The target is a deazaflavin-dependent nitroreductase from Alphaproteobacteria.

Target sequence: MAQPLWAKEHVKRYRETGGADGHIWTGFDGKGKFPCLLLTTKGRVSRKARTTPLIYGKDKAAFIIIGSQGGLPKHPKWYLNLQENPNVQVQIKADVFNASARTADAAERRRLWPMMSAIYPPYQEYQKKAIDHREIPVVILTRA

Starting minibinder: MTFRELDRALNAAYNMVAEDPKLRREVERAMRYNARLAARYGPDAETEESRRLKAEIDAIKDAYYEEFDYPF

Co-folded model of the target and the binder:
């Protein structure tokens, strides 16, 4: 699967400006205010880096992201990458750091999913769409 | 969803799928259909046609998600 052009452009502006352009994503309708980080993962076969802008929440010192893929049965490639190599790079605004990524367990998911759904309500519809195929993962990013 | 809400959803879908000419044309067709329905029933109406149109928008977005690694 290719990355969308609008996502590649988001990453470019985010990097060039230290997040001044791109830390807030306004949605496709231009009316949202969604905080985003950049996640860089490595491909398990290609070894190529993949950088993805993702809506995030905060849980104490950790950052929380969602592997939604619009609620389709398959996981996004960045999630498959971090399952193979949990050592990732994160950028939040101008702060670039290494992190360890892991999938939330059931108890953590029950606690964190409501917070992430409040930030981005479409996640609730995505989980309904995916319910019979996969549980949409909640990913916890901890500074290395 | 009402036809007014669907208009906003269609504009968002257009911006999402802009680089795919086939999906872009499907959204444009749906936009024209929604405009006719809003004129006929009123923009704040919710009808069987509005529910069917919501499902069509979702199908267009699903086709996009199948082709692209979606980040959000």
């Amino acid at each position: 699967m290719a990355q969308p052009l609008w996502a590649k452009e988001h990453v470019k502006r985010y990097r060039e400006t230290g997040g001044a352009d791109g830390h807030i994503w306004t949605g496709f309708d231009g009316k949202g205010k969604f905080p985003c980080l950049l996640l860089t993962t490595k491909g398990r076969v290609s070894r190529k880096a993949r950088t993805t802008p993702l809506i995030y929440g905060k849980d104490k010192a950790a950052f929380i992201i969602i592997g939604s893929q619009g609620g389709l049965p398959k996981h996004p490639k960045w999630y498959l990458n971090l399952q193979e190599n949990p050592n990732v790079q994160v950028q939040i605004k101008a702060d670039v750091f290494n992190a360890s990524a892991r999938t939330a367990d059931a108890a953590e998911r029950r606690r964190l999913w409501p917070m992430m759904s409040a930030i981005y309500p479409p996640y609730q519809e995505y989980q309904k769409k995916a319910i019979d195929h996969r549980e949409i993962p909640v990913v916890i990013l901890t500074r290395a | 969803m009402t036809f007014r809400e669907l208009d906003r959803a269609l504009n968002a879908a257009y911006n999402m799928v802009a680089e795919d000419p086939k999906l872009r044309r499907e959204v444009e067709r749906a936009m024209r259909y929604n405009a006719r329905l809003a004129a006929r029933y009123g923009p704040d109406a919710e009808t069987e046609e509005s529910r069917r149109l919501k499902a069509e928008i979702d199908a267009i977005k699903d086709a996009y998600y199948e082709e692209f690694d979606y980040p959000f």

All the structures and outcomes here are computed predictions, and none has been measured in an experiment.

Is Pro43Glu/Tyr70Thr likely to hurt the interaction with the target? The binder's Pro43 sits in a loop with no steady target contact, while Tyr70, in its C-terminal tail, rests against target Trp6 and Gln69 and makes a backbone hydrogen bond to the latter.

No, it should actually help, and the pair becomes the running best. Glu43 makes no steady contact either, and Thr70 lies against target Pro4 and Trp6. Binder Tyr65 gains contact with target Gln69 and a hydrogen bond to Tyr126, while binder Asn15 and Phe68 give up some contacts. A smaller residue at 70 may let the tail settle differently, though either substitution could be responsible.

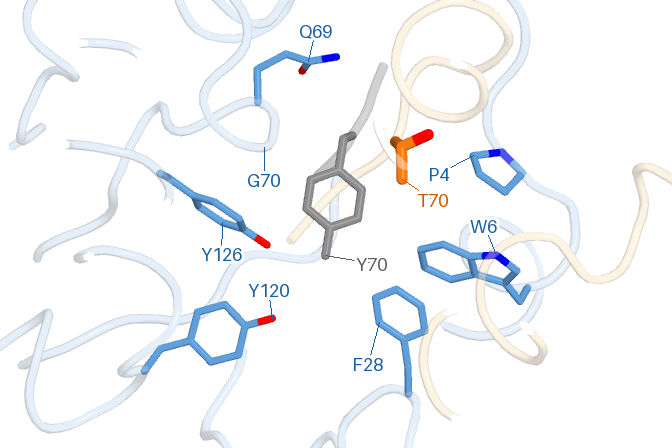
Tyr70Thr near target Pro4, Trp6 and Gln69, with the old side chain in gray, the new one in orange and target residues in blue. In every panel, a dashed line is a polar contact in that particular model; a bond that most other predictions lack is treated as absent in the text.

Real talk: is Tyr64Gly bad news for predicted binding? Tyr64, in the binder's third helix, leans on target Pro4 and hydrogen-bonds to Trp6.

Yes, predicted binding suffers badly, and Tyr64 stays. The variant cannot be placed on the target with confidence. Glycine removes the whole side chain and tends to loosen helices, so both packing and local structure may pay a price.

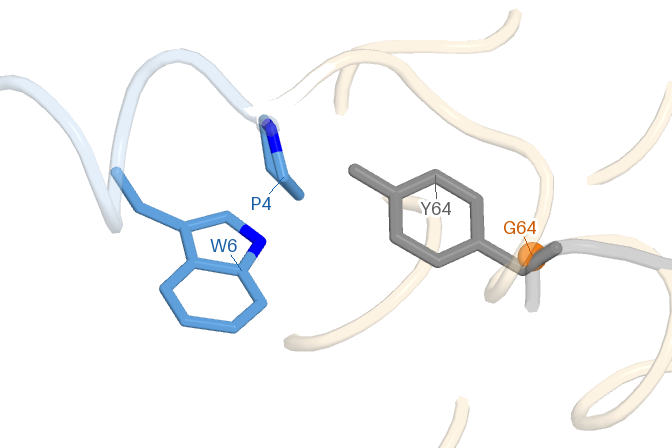
Tyr64Gly laid onto the earlier design's pose, beside target Pro4 and Trp6.

Is modelled binding diminished in the Tyr64Val variant, which replaces the same ring beside target Pro4 and Trp6?

Yes, it is greatly diminished, and the variant is dropped with no reliable pose to inspect. Valine is hydrophobic, but it is short and its branching suits helices poorly. Together with glycine, it suggests that this position needs something like tyrosine's reach and flat surface.

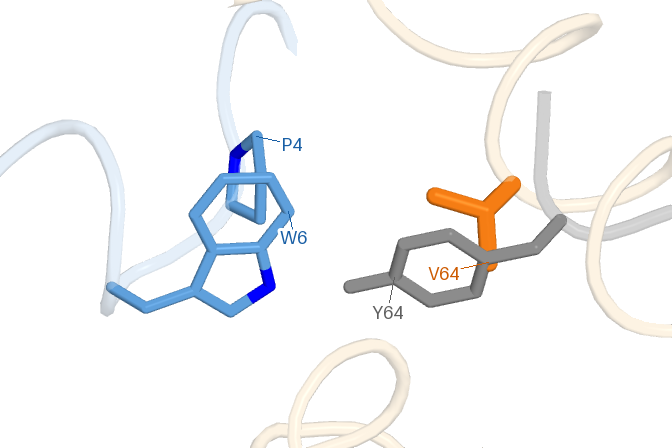
Tyr64Val with target Pro4 and Trp6.

May I ask whether Pro71Ile/Phe72Leu is bad news for the binder? Its Pro71 touches target Pro4, Trp6, Ala7, Thr52 and Pro53. Its Phe72 nestles among target Trp6, Trp25, Cys36, Pro53, Leu54 and Ile55, with a backbone hydrogen bond to Tyr126.

Yes, the prediction is very bad news, and neither substitution is kept. No dependable complex emerges. Both replacements are greasy, so hydrophobicity alone seems insufficient. The tail may need proline's fixed bend, phenylalanine's aromatic ring, or both.

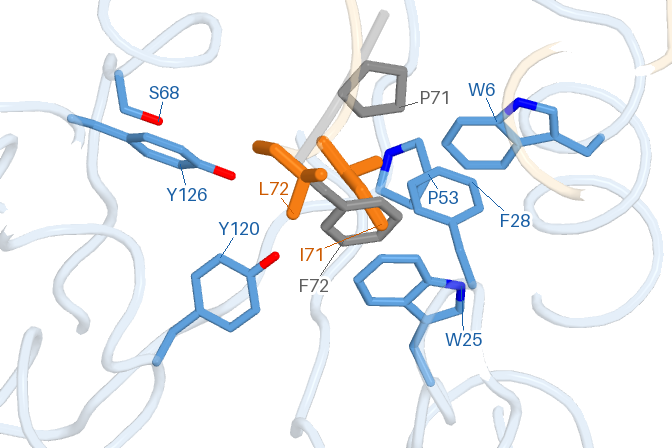
Pro71Ile/Phe72Leu among target Trp6, Trp25, Phe28, Pro53 and Tyr126.

Could you tell me whether Ala12Ser/Asp69Glu is likely to hurt the interaction? Ala12, in the binder's first helix, touches target Phe28. In the tail, Asp69 contacts target Met1 and Gln3, pairs backbones with Ala2 and forms a salt bridge with Arg50.

Yes, it likely hurts, so the running best stands. Ser12 only grazes target Phe28 and Asp29. Glu69 keeps the salt bridge and backbone pairing and reaches target Pro76, Lys77 and Trp78, but binder Tyr65 loses target Gln69 and Tyr126, and binder Thr70 loses target Pro4. The longer acid may shift the tail, or polar serine may suit an aromatic neighbor poorly.

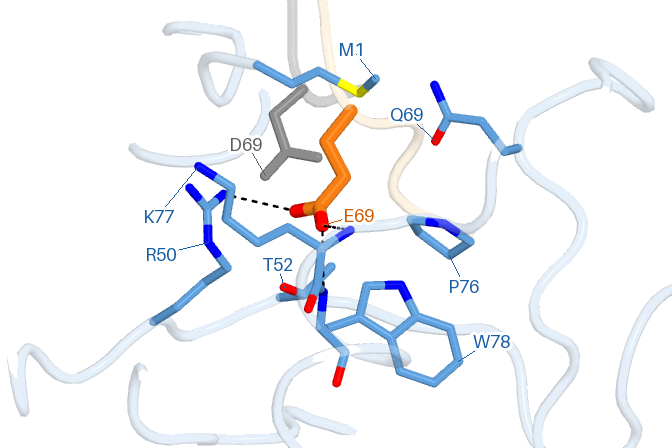
Asp69Glu with target Met1, Arg50, Pro76, Lys77 and Trp78.

Honestly, is Arg8Tyr/Tyr65Thr/Phe72Tyr bad news for predicted binding? Binder Arg8 has no steady partner on the target. Tyr65, in the third helix, lies along target Gln69, Gly70 and Leu72 and hydrogen-bonds to Tyr126, while the binder's Phe72 fills the hydrophobic pocket by target Trp25.

Yes, predicted binding suffers heavily, and all three are discarded. The pose is too uncertain to read. Threonine probably covers less of the target loop, and a hydroxyl on ring 72 may be hard to bury, but this step cannot separate the effects.

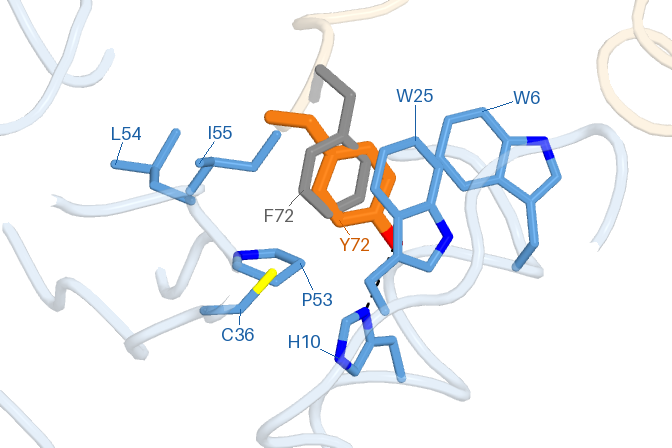
Phe72Tyr amid target Trp6, His10, Trp25, Cys36, Pro53, Leu54 and Ile55.

Is computed binding diminished with Met16Gln/Asp69Tyr/Phe72Tyr? Met16, in the binder's first helix, rests on target Phe28 and makes a backbone hydrogen bond to Trp6. Binder Asp69 supplies the salt bridge to target Arg50, and binder Phe72 occupies the pocket.

Yes, it is sharply diminished, and the running best is unchanged. No trustworthy arrangement is found. Possible causes include a more polar side chain against target Phe28, the missing charge opposite Arg50 and, again, a hydroxyl in the pocket.

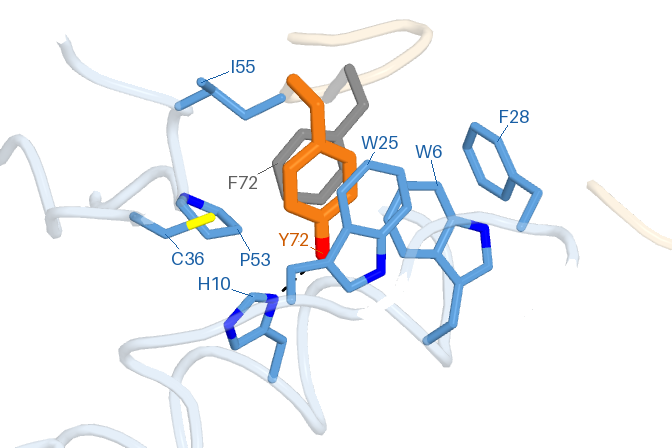
Phe72Tyr with target Trp6, His10, Trp25, Phe28 and Ile55.

I would like to ask whether Ala9Glu/Glu26Leu/Asp62Gln is bad news for the binder. Its Ala9 and Glu26, in the first and second helices, make no steady target contact. Asp62, in the third, touches target Leu72 and forms a salt bridge with Lys129.

No, the prediction is good news, and all three join the running best. Gln62 still touches target Leu72 but loses the salt bridge, binder Ala12 gains contact with target Asp29, and positions 9 and 26 remain unengaged. That salt bridge appears dispensable, although the contacts do not clearly explain the gain.

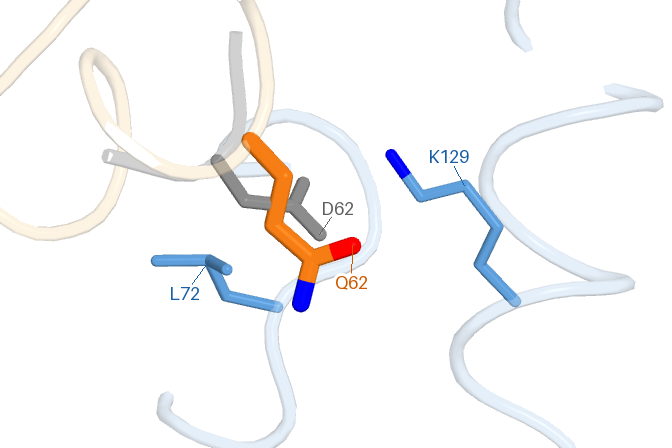
Asp62Gln beside target Leu72 and Lys129.

Would Glu67Asp be likely to hurt the interaction? Glu67 ends the binder's third helix and only brushes target Met1.

Yes, it likely hurts a great deal, so Glu67 is retained. The variant has no convincing docked position, which so faint a contact hardly explains. Aspartate keeps the charge but favors helices less, and it may disturb the point where the tail emerges.

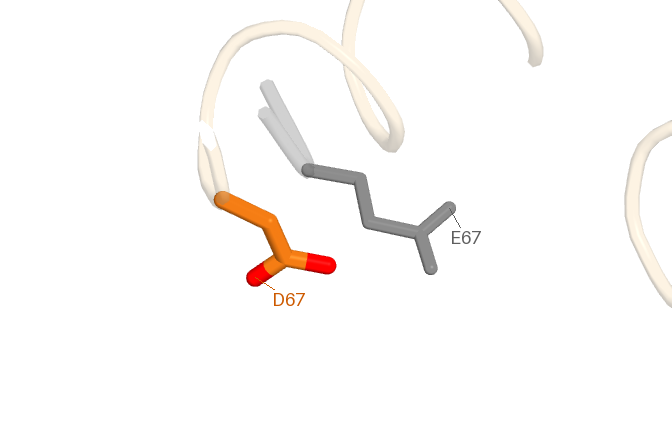
Glu67Asp, with no target residue close enough to draw.

Plainly put, is Met16Tyr bad news for predicted binding? This is the binder methionine that lies against target Phe28 and bonds through its backbone to Trp6.

Yes, predicted binding suffers severely, and the substitution is left behind. The binder's placement becomes unreliable. A flexible, nonpolar methionine can mold itself to aromatic neighbors, whereas a broad, rigid tyrosine may not fit.

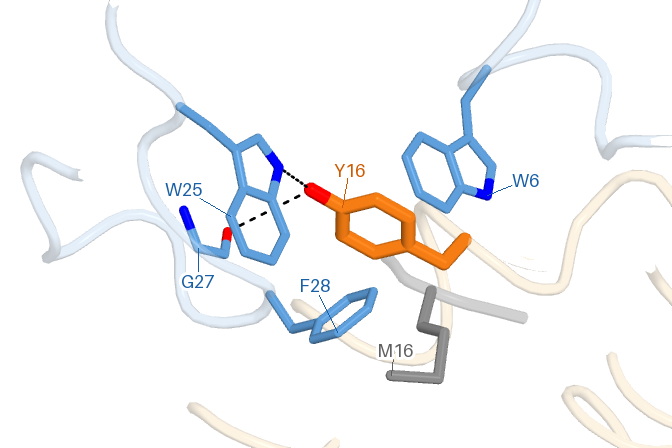
Met16Tyr near target Trp6, Trp25, Gly27 and Phe28.

Is expected binding diminished in the Tyr64Leu/Phe72Ile variant? The binder's Tyr64 meets target Pro4 and Trp6, and its Phe72 sits in the pocket lined by target Trp25, Pro53 and Ile55.

Yes, it is much diminished, and the pair is set aside without a credible pose. Two aromatic rings have become smaller aliphatic groups. Neither can be blamed alone, but the result fits the idea that ring shape matters at these positions.

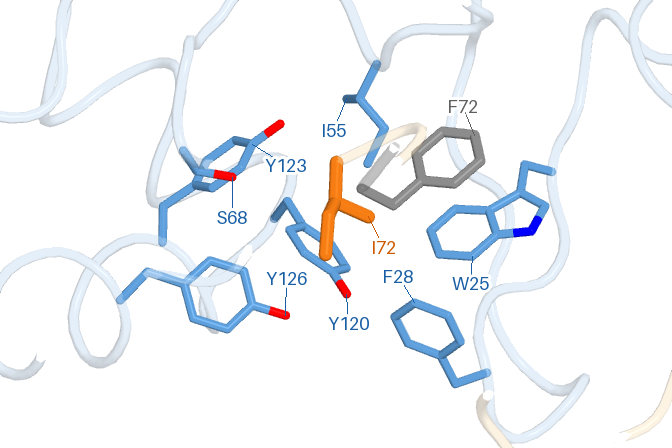
Phe72Ile with target Trp25, Phe28, Ile55, Tyr120 and Tyr126.

If you don't mind my asking, is Leu23Tyr bad news for the binder? Leu23 lies in its second helix and has no steady contact with the target.

No, it is predicted to be good news, and Tyr23 enters the running best. It makes no steady contact either. Binder Tyr64 even loses its hydrogen bond to target Trp6, and binder Pro71 its contact with target Pro4. The contacts do not explain the improvement, which might arise within the binder's own fold. The result also hints that Tyr64 matters more for its ring than for its hydrogen bond.

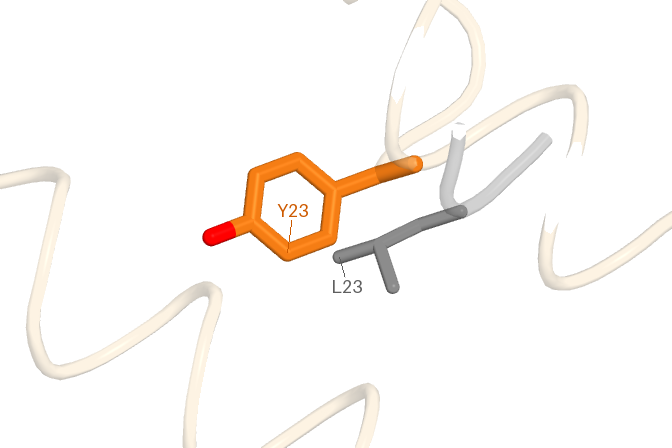
Leu23Tyr, with no target residue near enough to show.

Can you say whether Pro71Asp is likely to hurt the interaction? In the running best, this tail proline sits against target Trp6, Ala7 and Pro53.

Yes, it likely hurts a lot, and proline stays. Asp71 instead touches target Thr52 and Leu54 and hydrogen-bonds to Trp78, while binder Tyr64 and Thr70 both lose target Pro4. As the earlier isoleucine variant hinted, proline's rigid ring probably shapes the tail, and new hydrogen bonds do not appear to compensate.

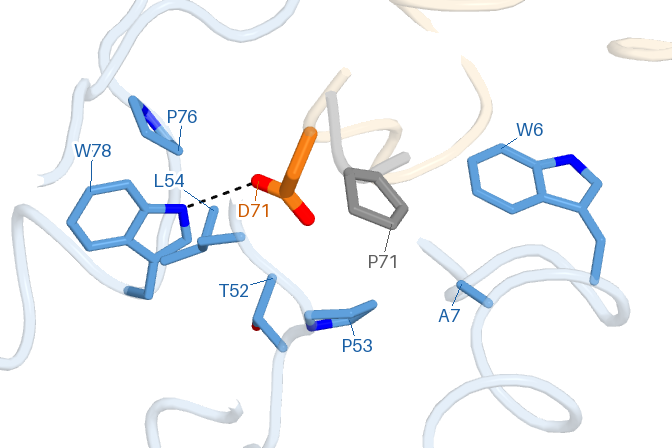
Pro71Asp among target Trp6, Ala7, Thr52, Pro53, Leu54 and Trp78.

Real talk: is Met16Arg/Glu66Pro bad news for modelled binding? Binder Met16 contacts target Phe28 and Trp6, and Glu66, in the binder's third helix, touches target Leu72.

Yes, modelled binding falls steeply, and neither is carried forward. There is no well-defined complex to examine. Arginine brings a charge to an aromatic patch, and proline lacks the backbone hydrogen that helices rely on, so either could do the damage.

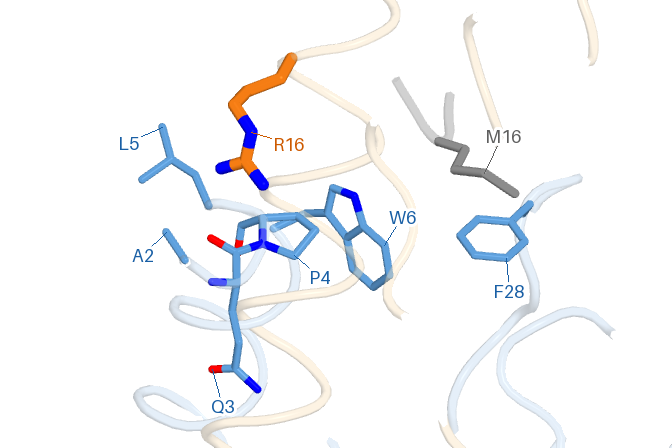
Met16Arg laid onto the earlier design's pose, near target Pro4, Leu5, Trp6 and Phe28.

Is predicted binding diminished with Asn34Tyr/Thr70Tyr? Asn34, in the binder's second helix, has no steady target contact, while its Thr70 touches target Pro4 and Trp6.

Yes, it is strongly diminished, and the running best holds. Tyr34 stays unengaged. The restored Tyr70 contacts target Trp6, Phe28, Gln69 and Gly70 but not Pro4. Binder Glu19, Tyr65 and Phe72 lose contact with target Pro4, Gln69 and His10, respectively. A large ring at 70 may displace its neighbors, which agrees with the first step, though neither step changes this position alone.

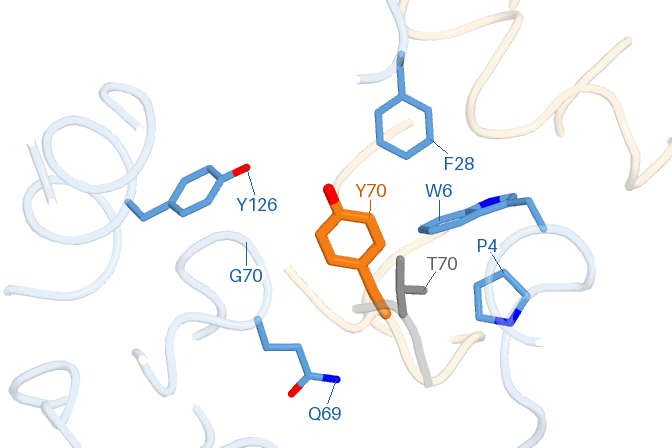
Thr70Tyr with target Pro4, Trp6, Phe28, Gln69 and Gly70.

Might I ask whether Ala13Leu/Met31Lys/Ala45Ser is bad news for the binder? These residues lie in its first helix, second helix and a loop, and none steadily touches the target.

No, the prediction is neither good nor bad, and the substitutions are not adopted. The new side chains also make no steady target contact, which probably explains why the result is about the same.

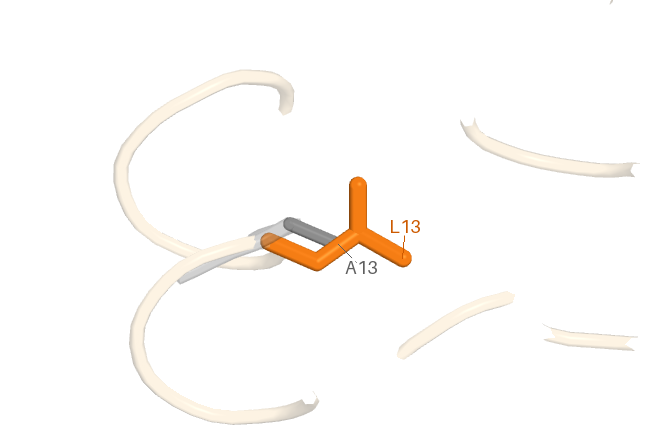
Ala13Leu, with no target residue within drawing range.

The best design overall carries Ala9Glu/Leu23Tyr/Glu26Leu/Pro43Glu/Asp62Gln/Tyr70Thr. It is predicted to do far better than the start, with a confidently modelled interface.

Final sequence: MTFRELDRELNAAYNMVAEDPKYRRLVERAMRYNARLAARYGEDAETEESRRLKAEIDAIKQAYYEEFDTPF

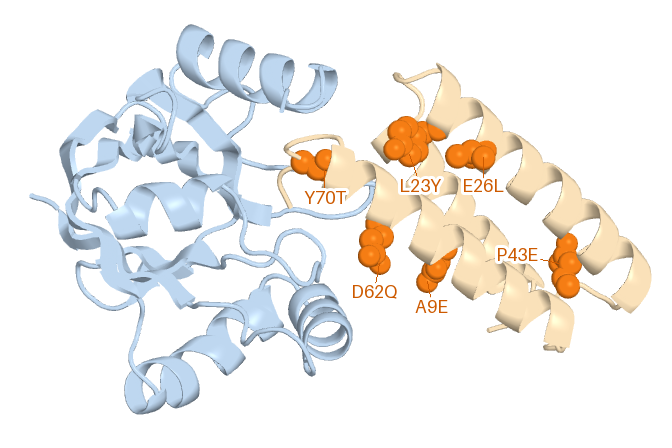
The whole final complex, with the target in pale blue, the binder in pale orange and side chains that differ from the start as orange spheres.

So what does this target want? The predictions favor a closely fitted binder tail: a short acid at 69 facing target Arg50, probably a small residue such as threonine at 70, and proline at 71 against target Trp6 and Pro53. Phenylalanine at 72 fills the hydrophobic pocket around target Trp25 and Ile55. Every variant replacing it fares far worse, though always with other substitutions present.

On the binder's helices, the favored design has tyrosine at 64 against target Pro4 and tyrosine at 65 along target Gln69, Gly70 and Leu72. Flexible methionine at 16 and small alanine at 12 meet target Phe28, while binder Asn15 and Glu19, never varied here, hydrogen-bond to the target's backbone.

The predictions argue most directly against shrinking binder Tyr64, putting tyrosine at 16, or placing aspartate at 67 or 71. They tolerate losing the salt bridge to target Lys129, and they reward tyrosine at 23 without any steady target contact. Overall, they favor preserving the shape of the tail and its supporting helices over simply adding contacts.